The target is bacterial methylglyoxal synthase.

Target sequence: MPLTIGMIAHDRKKPELAQWASDHAGLIMRHRIVATATTGSVLKQSMPDLEIRLVKSGPLGGDQQIGAMIAQGELDALFFFPDPLQAQPHDVDVKALLRLVLVYDIPAAFSPRTATALAQSGLLKG

Starting binder sequence: SSVLDEPGLSEIERKMVRVLRELMREGYISEEKAERAMRILKEIAPELEGAGDLAAEIAVVEALIYLQVEEAAAQ

This is the structural model for those sequences.
């Protein structure tokens, strides 16, 4: 059964996430992808055949929507590539999302290295 | 004793320890897990010199998740 996988990246990290997803298309295409609006747009440009469910952009509450899915057991894994060296207007929402990942103990990756380890781990078997 | 209590931690390292202690206090992680995470964090802390509180939070959470993923990959 396909997993539901969230994908979020801050602006400067969107190309890196899109490249990672393309390099791992065999894994990504087997699952249901939920993405914030602007991240989903970049992913769709890179992978036009990828089916993506969009939530709002980060500034408009997309992180909170992803967090709600985690809390309700509707998200099985999260790829979130943050930009830790640039302040964001919604930093408190990012902190809340990070805490939900820990509370609900879902598989997550915040960089390409960790994302590759997660992809190789078997935790993303459907 | 603990890497969390070392004198001479850099400013970013102190922010990281504060996050780890908060997570321990709230019951999210054990002291053992916090110490393992801090050893990883000390290796990357120089790359985050001058970074703020959110960067410390992201780095700490990523280190904790990396330990989780690394443990699963070893199976």
């Amino acid at each position: 059964m396909p997993l539901t996988i969230g994908m979020i990246a801050h602006d400067r990290k969107k190309p890196e996430l899109a490249q990672w997803a393309s390099d791992h298309a065999g894994l990504i295409m087997r699952h249901r992808i939920v993405a914030t609006a602007t991240t989903g747009s970049v992913l769709k440009q890179s992978m036009p055949d990828l089916e993506i469910r969009l939530v709002k952009s980060g500034p408009l509450g997309g992180d909170q929507q992803i967090g709600a899915m985690i809390a309700q057991g509707e998200l099985d894994a999260l790829f979130f590539f943050p930009d830790p060296l640039q302040a964001q207007p919604h930093d408190v929402d990012v902190k809340a999302l990070l805490r939900l990942v820990l509370v609900y103990d879902i598989p997550a990756a915040f960089s390409p290295r960790t994302a590759t380890a997660l992809a190789q781990s078997g935790l993303l078997k459907g | 004793s603990s890497v969390l209590d070392e004198p001479g931690l850099s400013e970013i390292e102190r922010k990281m320890v504060r996050v780890l202690r908060e997570l321990m206090r709230e019951g999210y992680i054990s002291e053992e897990k916090a110490e393992r995470a801090m050893r990883i964090l000390k290796e990357i802390a120089p790359e985050l010199e001058g970074a703020g509180d959110l960067a410390a939070e992201i780095a700490v959470v990523e280190a904790l998740i990396y330990l989780q993923v690394e443990e699963a990959a070893a199976q």

All structures and outcomes here are computed predictions, with no binding measured.

## Trial 1: Glu57Gln

Q: Binder Glu57, in helix 3, touches target Lys95 and forms a salt bridge with Arg99. Does Glu57Gln enhance predicted binding?

A: No, it reduces predicted binding. The binder cannot be placed reliably. Glutamine is similar in size but neutral, so the charge probably matters.

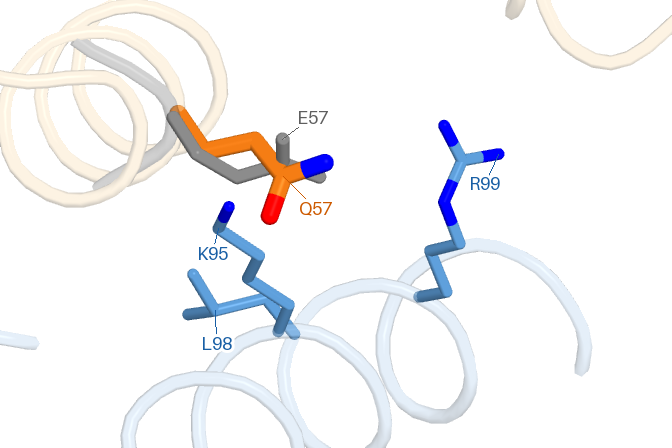
Glu57Gln beside target Lys95, Leu98 and Arg99, with the old side chain gray, the new one orange and target residues blue. Dashes in these pictures mark polar contacts in a single prediction; the description keeps to bonds found in a majority of the models.

## Trial 2: Tyr66Phe

Q: Binder Tyr66, in helix 3, has no consistent target contact. Is predicted binding enhanced by Tyr66Phe?

A: No, it is predicted to be essentially unaltered, and the baseline stays. Phenylalanine only grazes target Thr114, and the hydroxyl seems dispensable in this design.

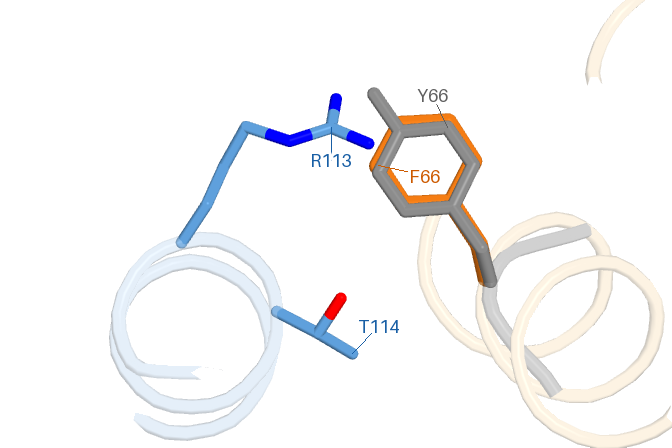
Tyr66Phe with target Arg113 and Thr114.

## Trial 3: Ile58Glu

Q: Binder Ile58, in helix 3, rests against target Pro82 and Pro84. What is the verdict on Ile58Glu?

A: Detrimental, by prediction. No dependable bound arrangement emerges. Burying a charge against nonpolar proline rings is likely costly.

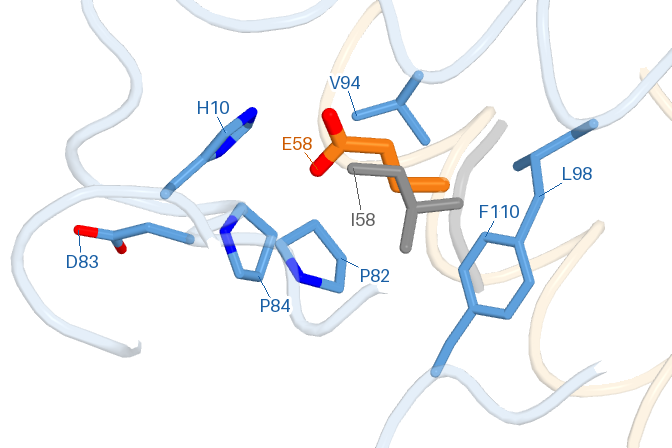
Ile58Glu with target residues including Pro82, Pro84 and Phe110.

## Trial 4: Leu23Glu

Q: Binder Leu23, in helix 1, lies against target Arg99 and Leu102. Does Leu23Glu strengthen the binder's modelled hold?

A: No, predicted binding gets weaker. The binder's position becomes uncertain. Although glutamate could pair with arginine, losing nonpolar packing probably costs more.

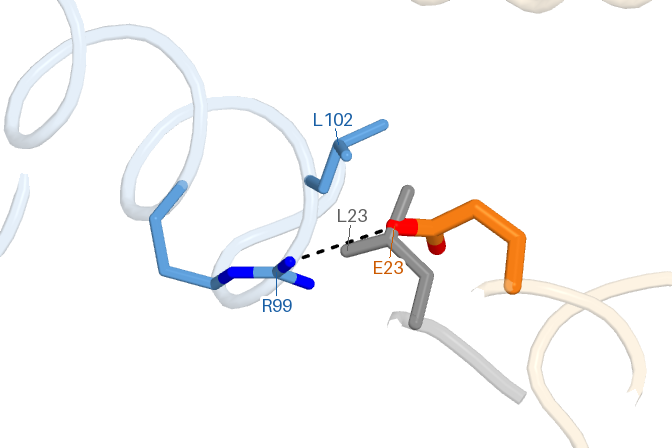
Leu23Glu beside target Arg99 and Leu102.

## Trial 5: Ile65Val

Q: Binder Ile65, in helix 3, contacts target Val101, Ala108 and Phe110. Does Ile65Val enhance predicted binding?

A: No, predicted binding is about the same, so the baseline stands. The shorter valine reaches only target Ala108, suggesting that isoleucine's other contacts add little.

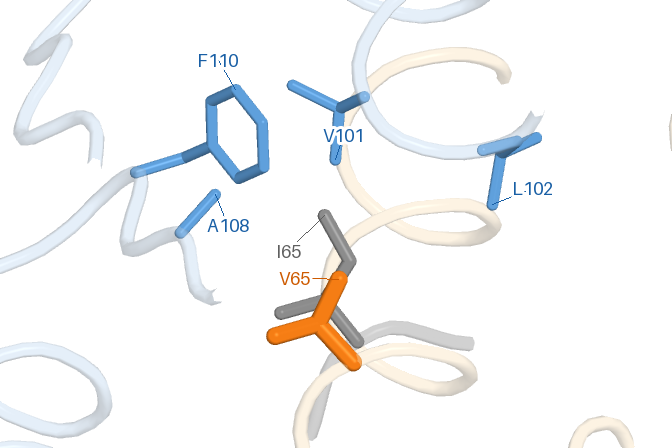
Ile65Val with target Val101, Leu102, Ala108 and Phe110.

## Trial 6: Ile58Arg

Q: Binder Ile58 sits against target Pro82 and Pro84. Is predicted binding enhanced by Ile58Arg?

A: No, it is predicted to diminish. The complex has no reliable arrangement. With either charge faring worse, this site appears to prefer a nonpolar side chain.

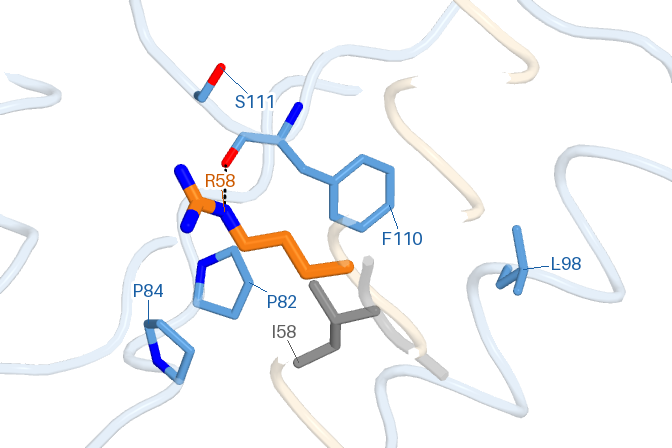
Ile58Arg with target residues including Pro82, Pro84 and Phe110.

## Trial 7: Val61Trp

Q: Binder Val61, in helix 3, nestles among target Leu98, Leu102 and Phe110. What is the verdict on Val61Trp?

A: Detrimental in the prediction. How the binder docks is left unclear. Tryptophan is also hydrophobic, but probably too bulky for this space.

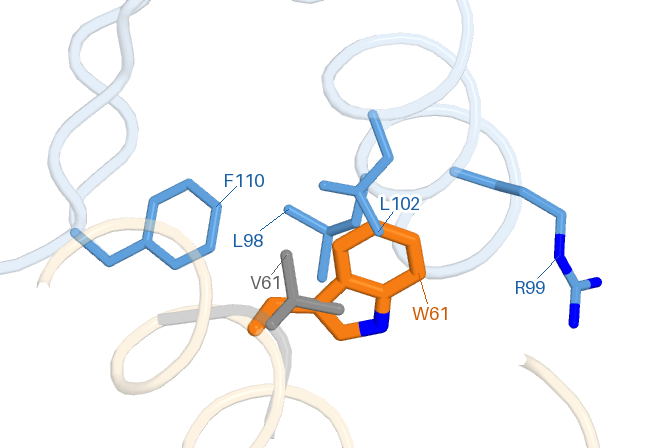
Val61Trp with target Leu98, Arg99, Leu102 and Phe110.

## Trial 8: Ile65Gln

Q: Binder Ile65 makes nonpolar contact with target Val101, Ala108 and Phe110. Does Ile65Gln strengthen the modelled hold?

A: Yes, it strengthens predicted binding and joins the baseline. Glutamine touches target Ala108 and hydrogen-bonds to its backbone. Loops often leave backbone groups free to bond, which may be why an amide suits this spot.

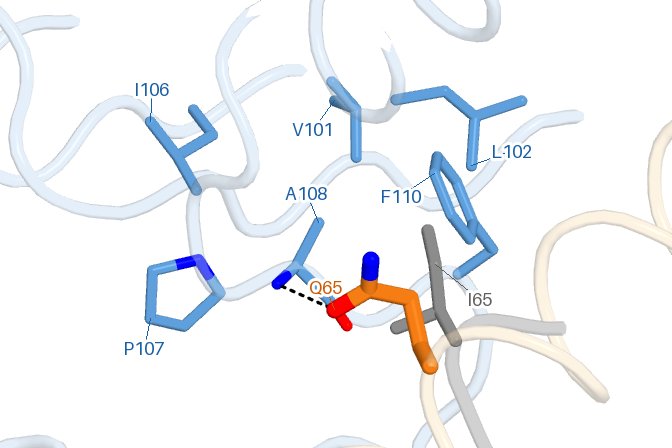
Ile65Gln with target residues including Val101, Ala108 and Phe110.

## Trial 9: Ala55Ile

Q: Binder Ala55, in helix 3, touches target Pro84. Does Ala55Ile enhance predicted binding?

A: No, it reduces predicted binding. The new isoleucine still meets target Pro84, but binder Ile58 loses contact with that proline. The extra bulk may disturb the neighboring packing.

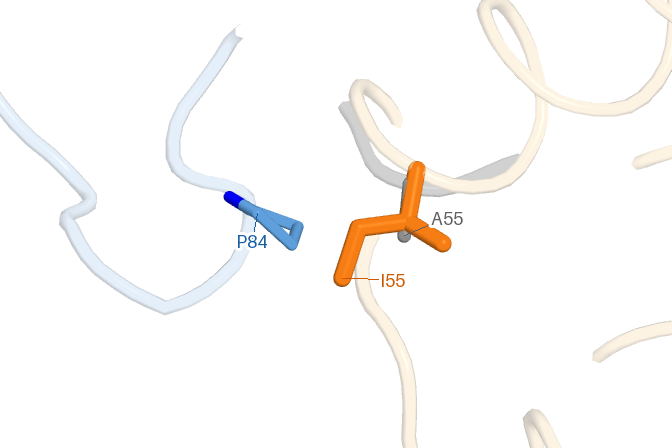
Ala55Ile beside target Pro84.

## Trial 10: Glu26Arg

Q: Binder Glu26, in helix 1, forms a salt bridge with target Arg99. Is predicted binding enhanced by Glu26Arg?

A: No, the prediction is essentially unaltered, and the baseline stays. The edit puts a positive charge near target Arg99, and binder Ile58 loses contact with target Pro84. Tolerance of this reversal suggests that this salt bridge contributes little.

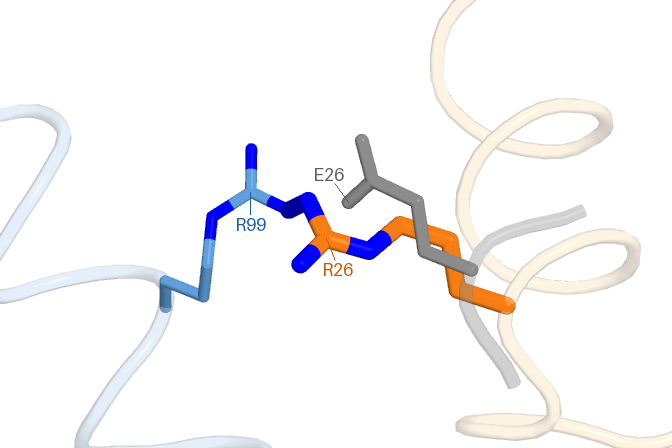
Glu26Arg beside target Arg99.

## Trial 11: Gln65Tyr

Q: Binder Gln65 touches target Ala108 and bonds to its backbone. What is the verdict on Gln65Tyr?

A: Detrimental, as computed. Tyrosine hydrogen-bonds to the backbone of target Val101 and Leu102, and touches both, along with Ala108 and Phe110. The bond to Ala108 disappears, however, as does binder Glu62's bond to the target Phe110 backbone. These losses may outweigh the wider packing.

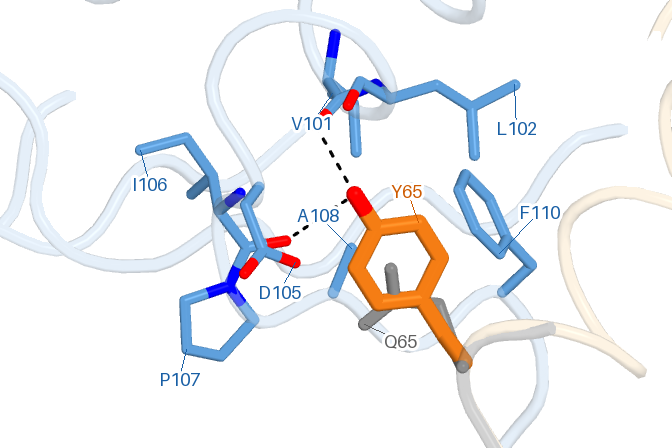
Gln65Tyr with target residues including Val101, Leu102, Ala108 and Phe110.

## Trial 12: Glu62Lys

Q: Binder Glu62, in helix 3, lies against target Phe110 and Thr114, hydrogen-bonding to Ser111, Thr114 and the Phe110 backbone. Does Glu62Lys strengthen the modelled hold?

A: No, predicted binding gets far weaker. No trustworthy placement results. Lysine's side chain cannot accept hydrogen bonds, so it likely breaks this network.

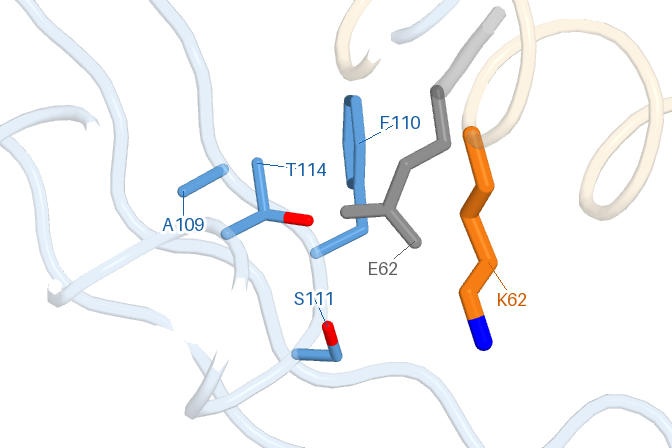
Glu62Lys with target Ala109, Phe110, Ser111 and Thr114.

## Trial 13: Leu23Tyr

Q: Binder Leu23 contacts target Arg99 and Leu102. Does Leu23Tyr enhance predicted binding?

A: Yes, it enhances predicted binding and enters the baseline. Tyrosine keeps the same partners. Binder Tyr28 now reaches target Leu102 and binder Val69 meets target Ser121, while binder Glu26 loses its salt bridge. The ring probably preserves nonpolar packing while adjusting how the binder sits.

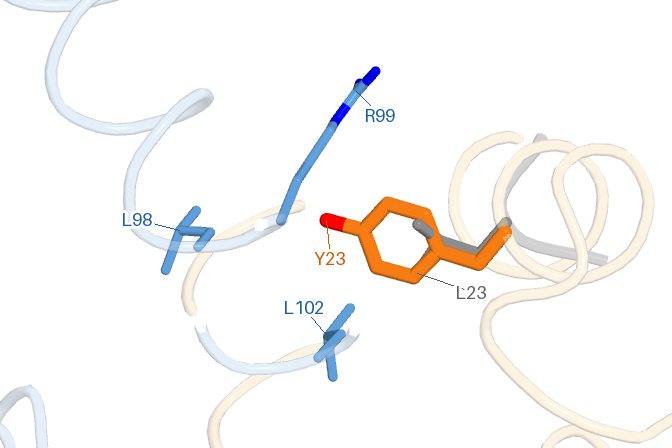
Leu23Tyr with target Leu98, Arg99 and Leu102.

## Trial 14: Glu57Phe

Q: Binder Glu57 now touches target Lys95 and Leu98 and forms a salt bridge with Arg99. Is predicted binding enhanced by Glu57Phe?

A: No, it is predicted to be greatly diminished. Phenylalanine keeps the packing but loses the salt bridge. Binder Tyr28 trades contact with target Leu102 for a hydrogen bond to Arg99, and binder Val69 shifts from target Ser121 to Ala117. As with glutamine, the missing charge is the likely cause.

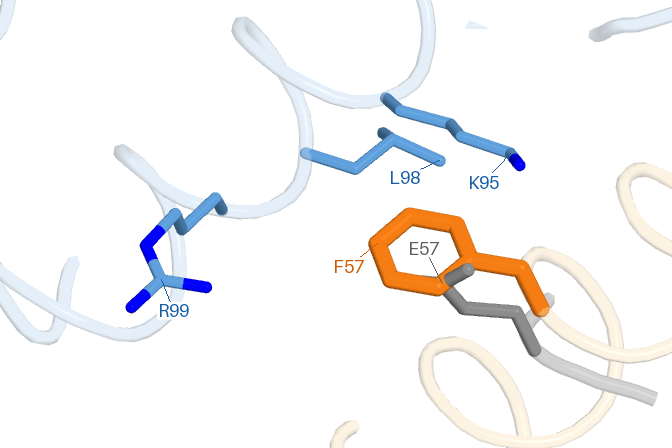
Glu57Phe with target Lys95, Leu98 and Arg99.

## Trial 15: Glu62Phe

Q: Binder Glu62 hydrogen-bonds to target Ser111 and Thr114 and to the backbone of Phe110 and Ser111. What is the verdict on Glu62Phe?

A: Strongly detrimental, by prediction. The bound arrangement becomes uncertain. Like lysine, a nonpolar ring presumably cannot replace the carboxylate's hydrogen bonds.

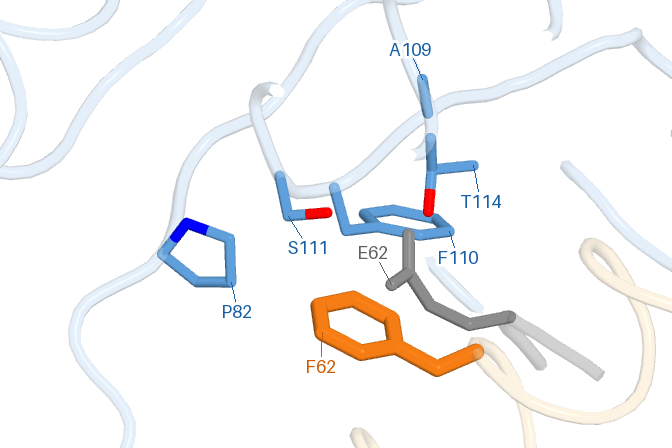
Glu62Phe with target residues including Phe110, Ser111 and Thr114.

## Trial 16: Gln68Arg

Q: Binder Gln68, in helix 3, hydrogen-bonds to target Asp105. Does Gln68Arg strengthen the modelled hold?

A: Yes, it strengthens predicted binding and joins the baseline. Arginine forms a salt bridge with target Asp105, bonds to the backbone of Asp105 and Ile106, and rests against both, plus Pro107 and Leu123. Binder Gln65 gains a bond to the target Ile106 backbone and binder Val69 reaches target Ala117, while binder Val61 leaves target Leu102. Arginine's charge and reach probably explain the gain.

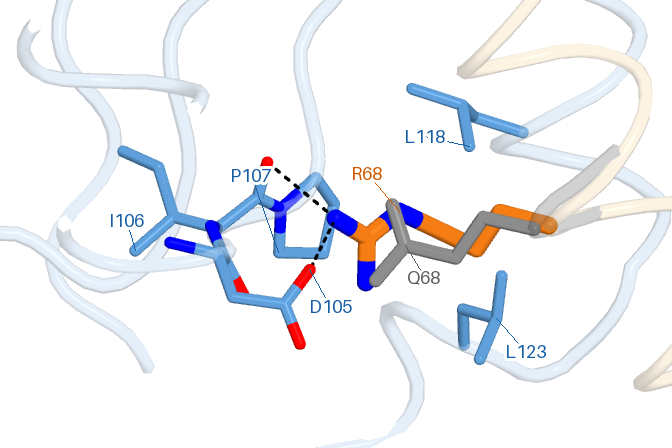
Gln68Arg with target Asp105, Ile106, Pro107, Leu118 and Leu123.

## The resulting design

The best design carries Leu23Tyr, Ile65Gln and Gln68Arg. It is predicted to bind far better than the start, with a confidently modelled interface.

Final sequence: SSVLDEPGLSEIERKMVRVLREYMREGYISEEKAERAMRILKEIAPELEGAGDLAAEIAVVEALQYLRVEEAAAQ

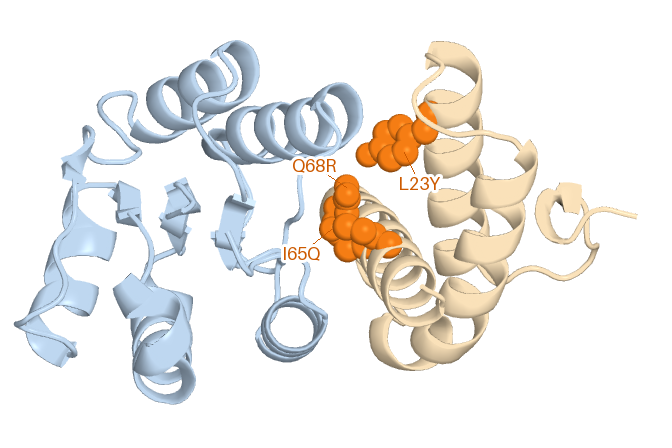
The whole final complex, with the target pale blue, the binder pale orange and side chains that differ from the start as orange spheres.

## What this target wants

The predictions favor an interface carried mainly by binder helix 3. Glu57 complements target Lys95 and Arg99, while binder Glu62 hydrogen-bonds to target Phe110, Ser111 and Thr114. The largest predicted losses come from replacing these glutamates.

Binder positions 58 and 61 appear to need modestly sized nonpolar side chains, facing target Pro82, Val94, Leu98 and Phe110. Along the target loop from Asp105 to Ala108, the predictions favor binder Gln65 for backbone hydrogen bonds and Arg68 for charge pairing. In binder helix 1, they favor Tyr23 against target Arg99 and Leu102.

On the binder, the predictions argue against either charge at 58, glutamate at 23, and added bulk at 55, 61 or in place of Gln65. Binder positions 26 and 66 tolerate the edits tried, though only in earlier baselines.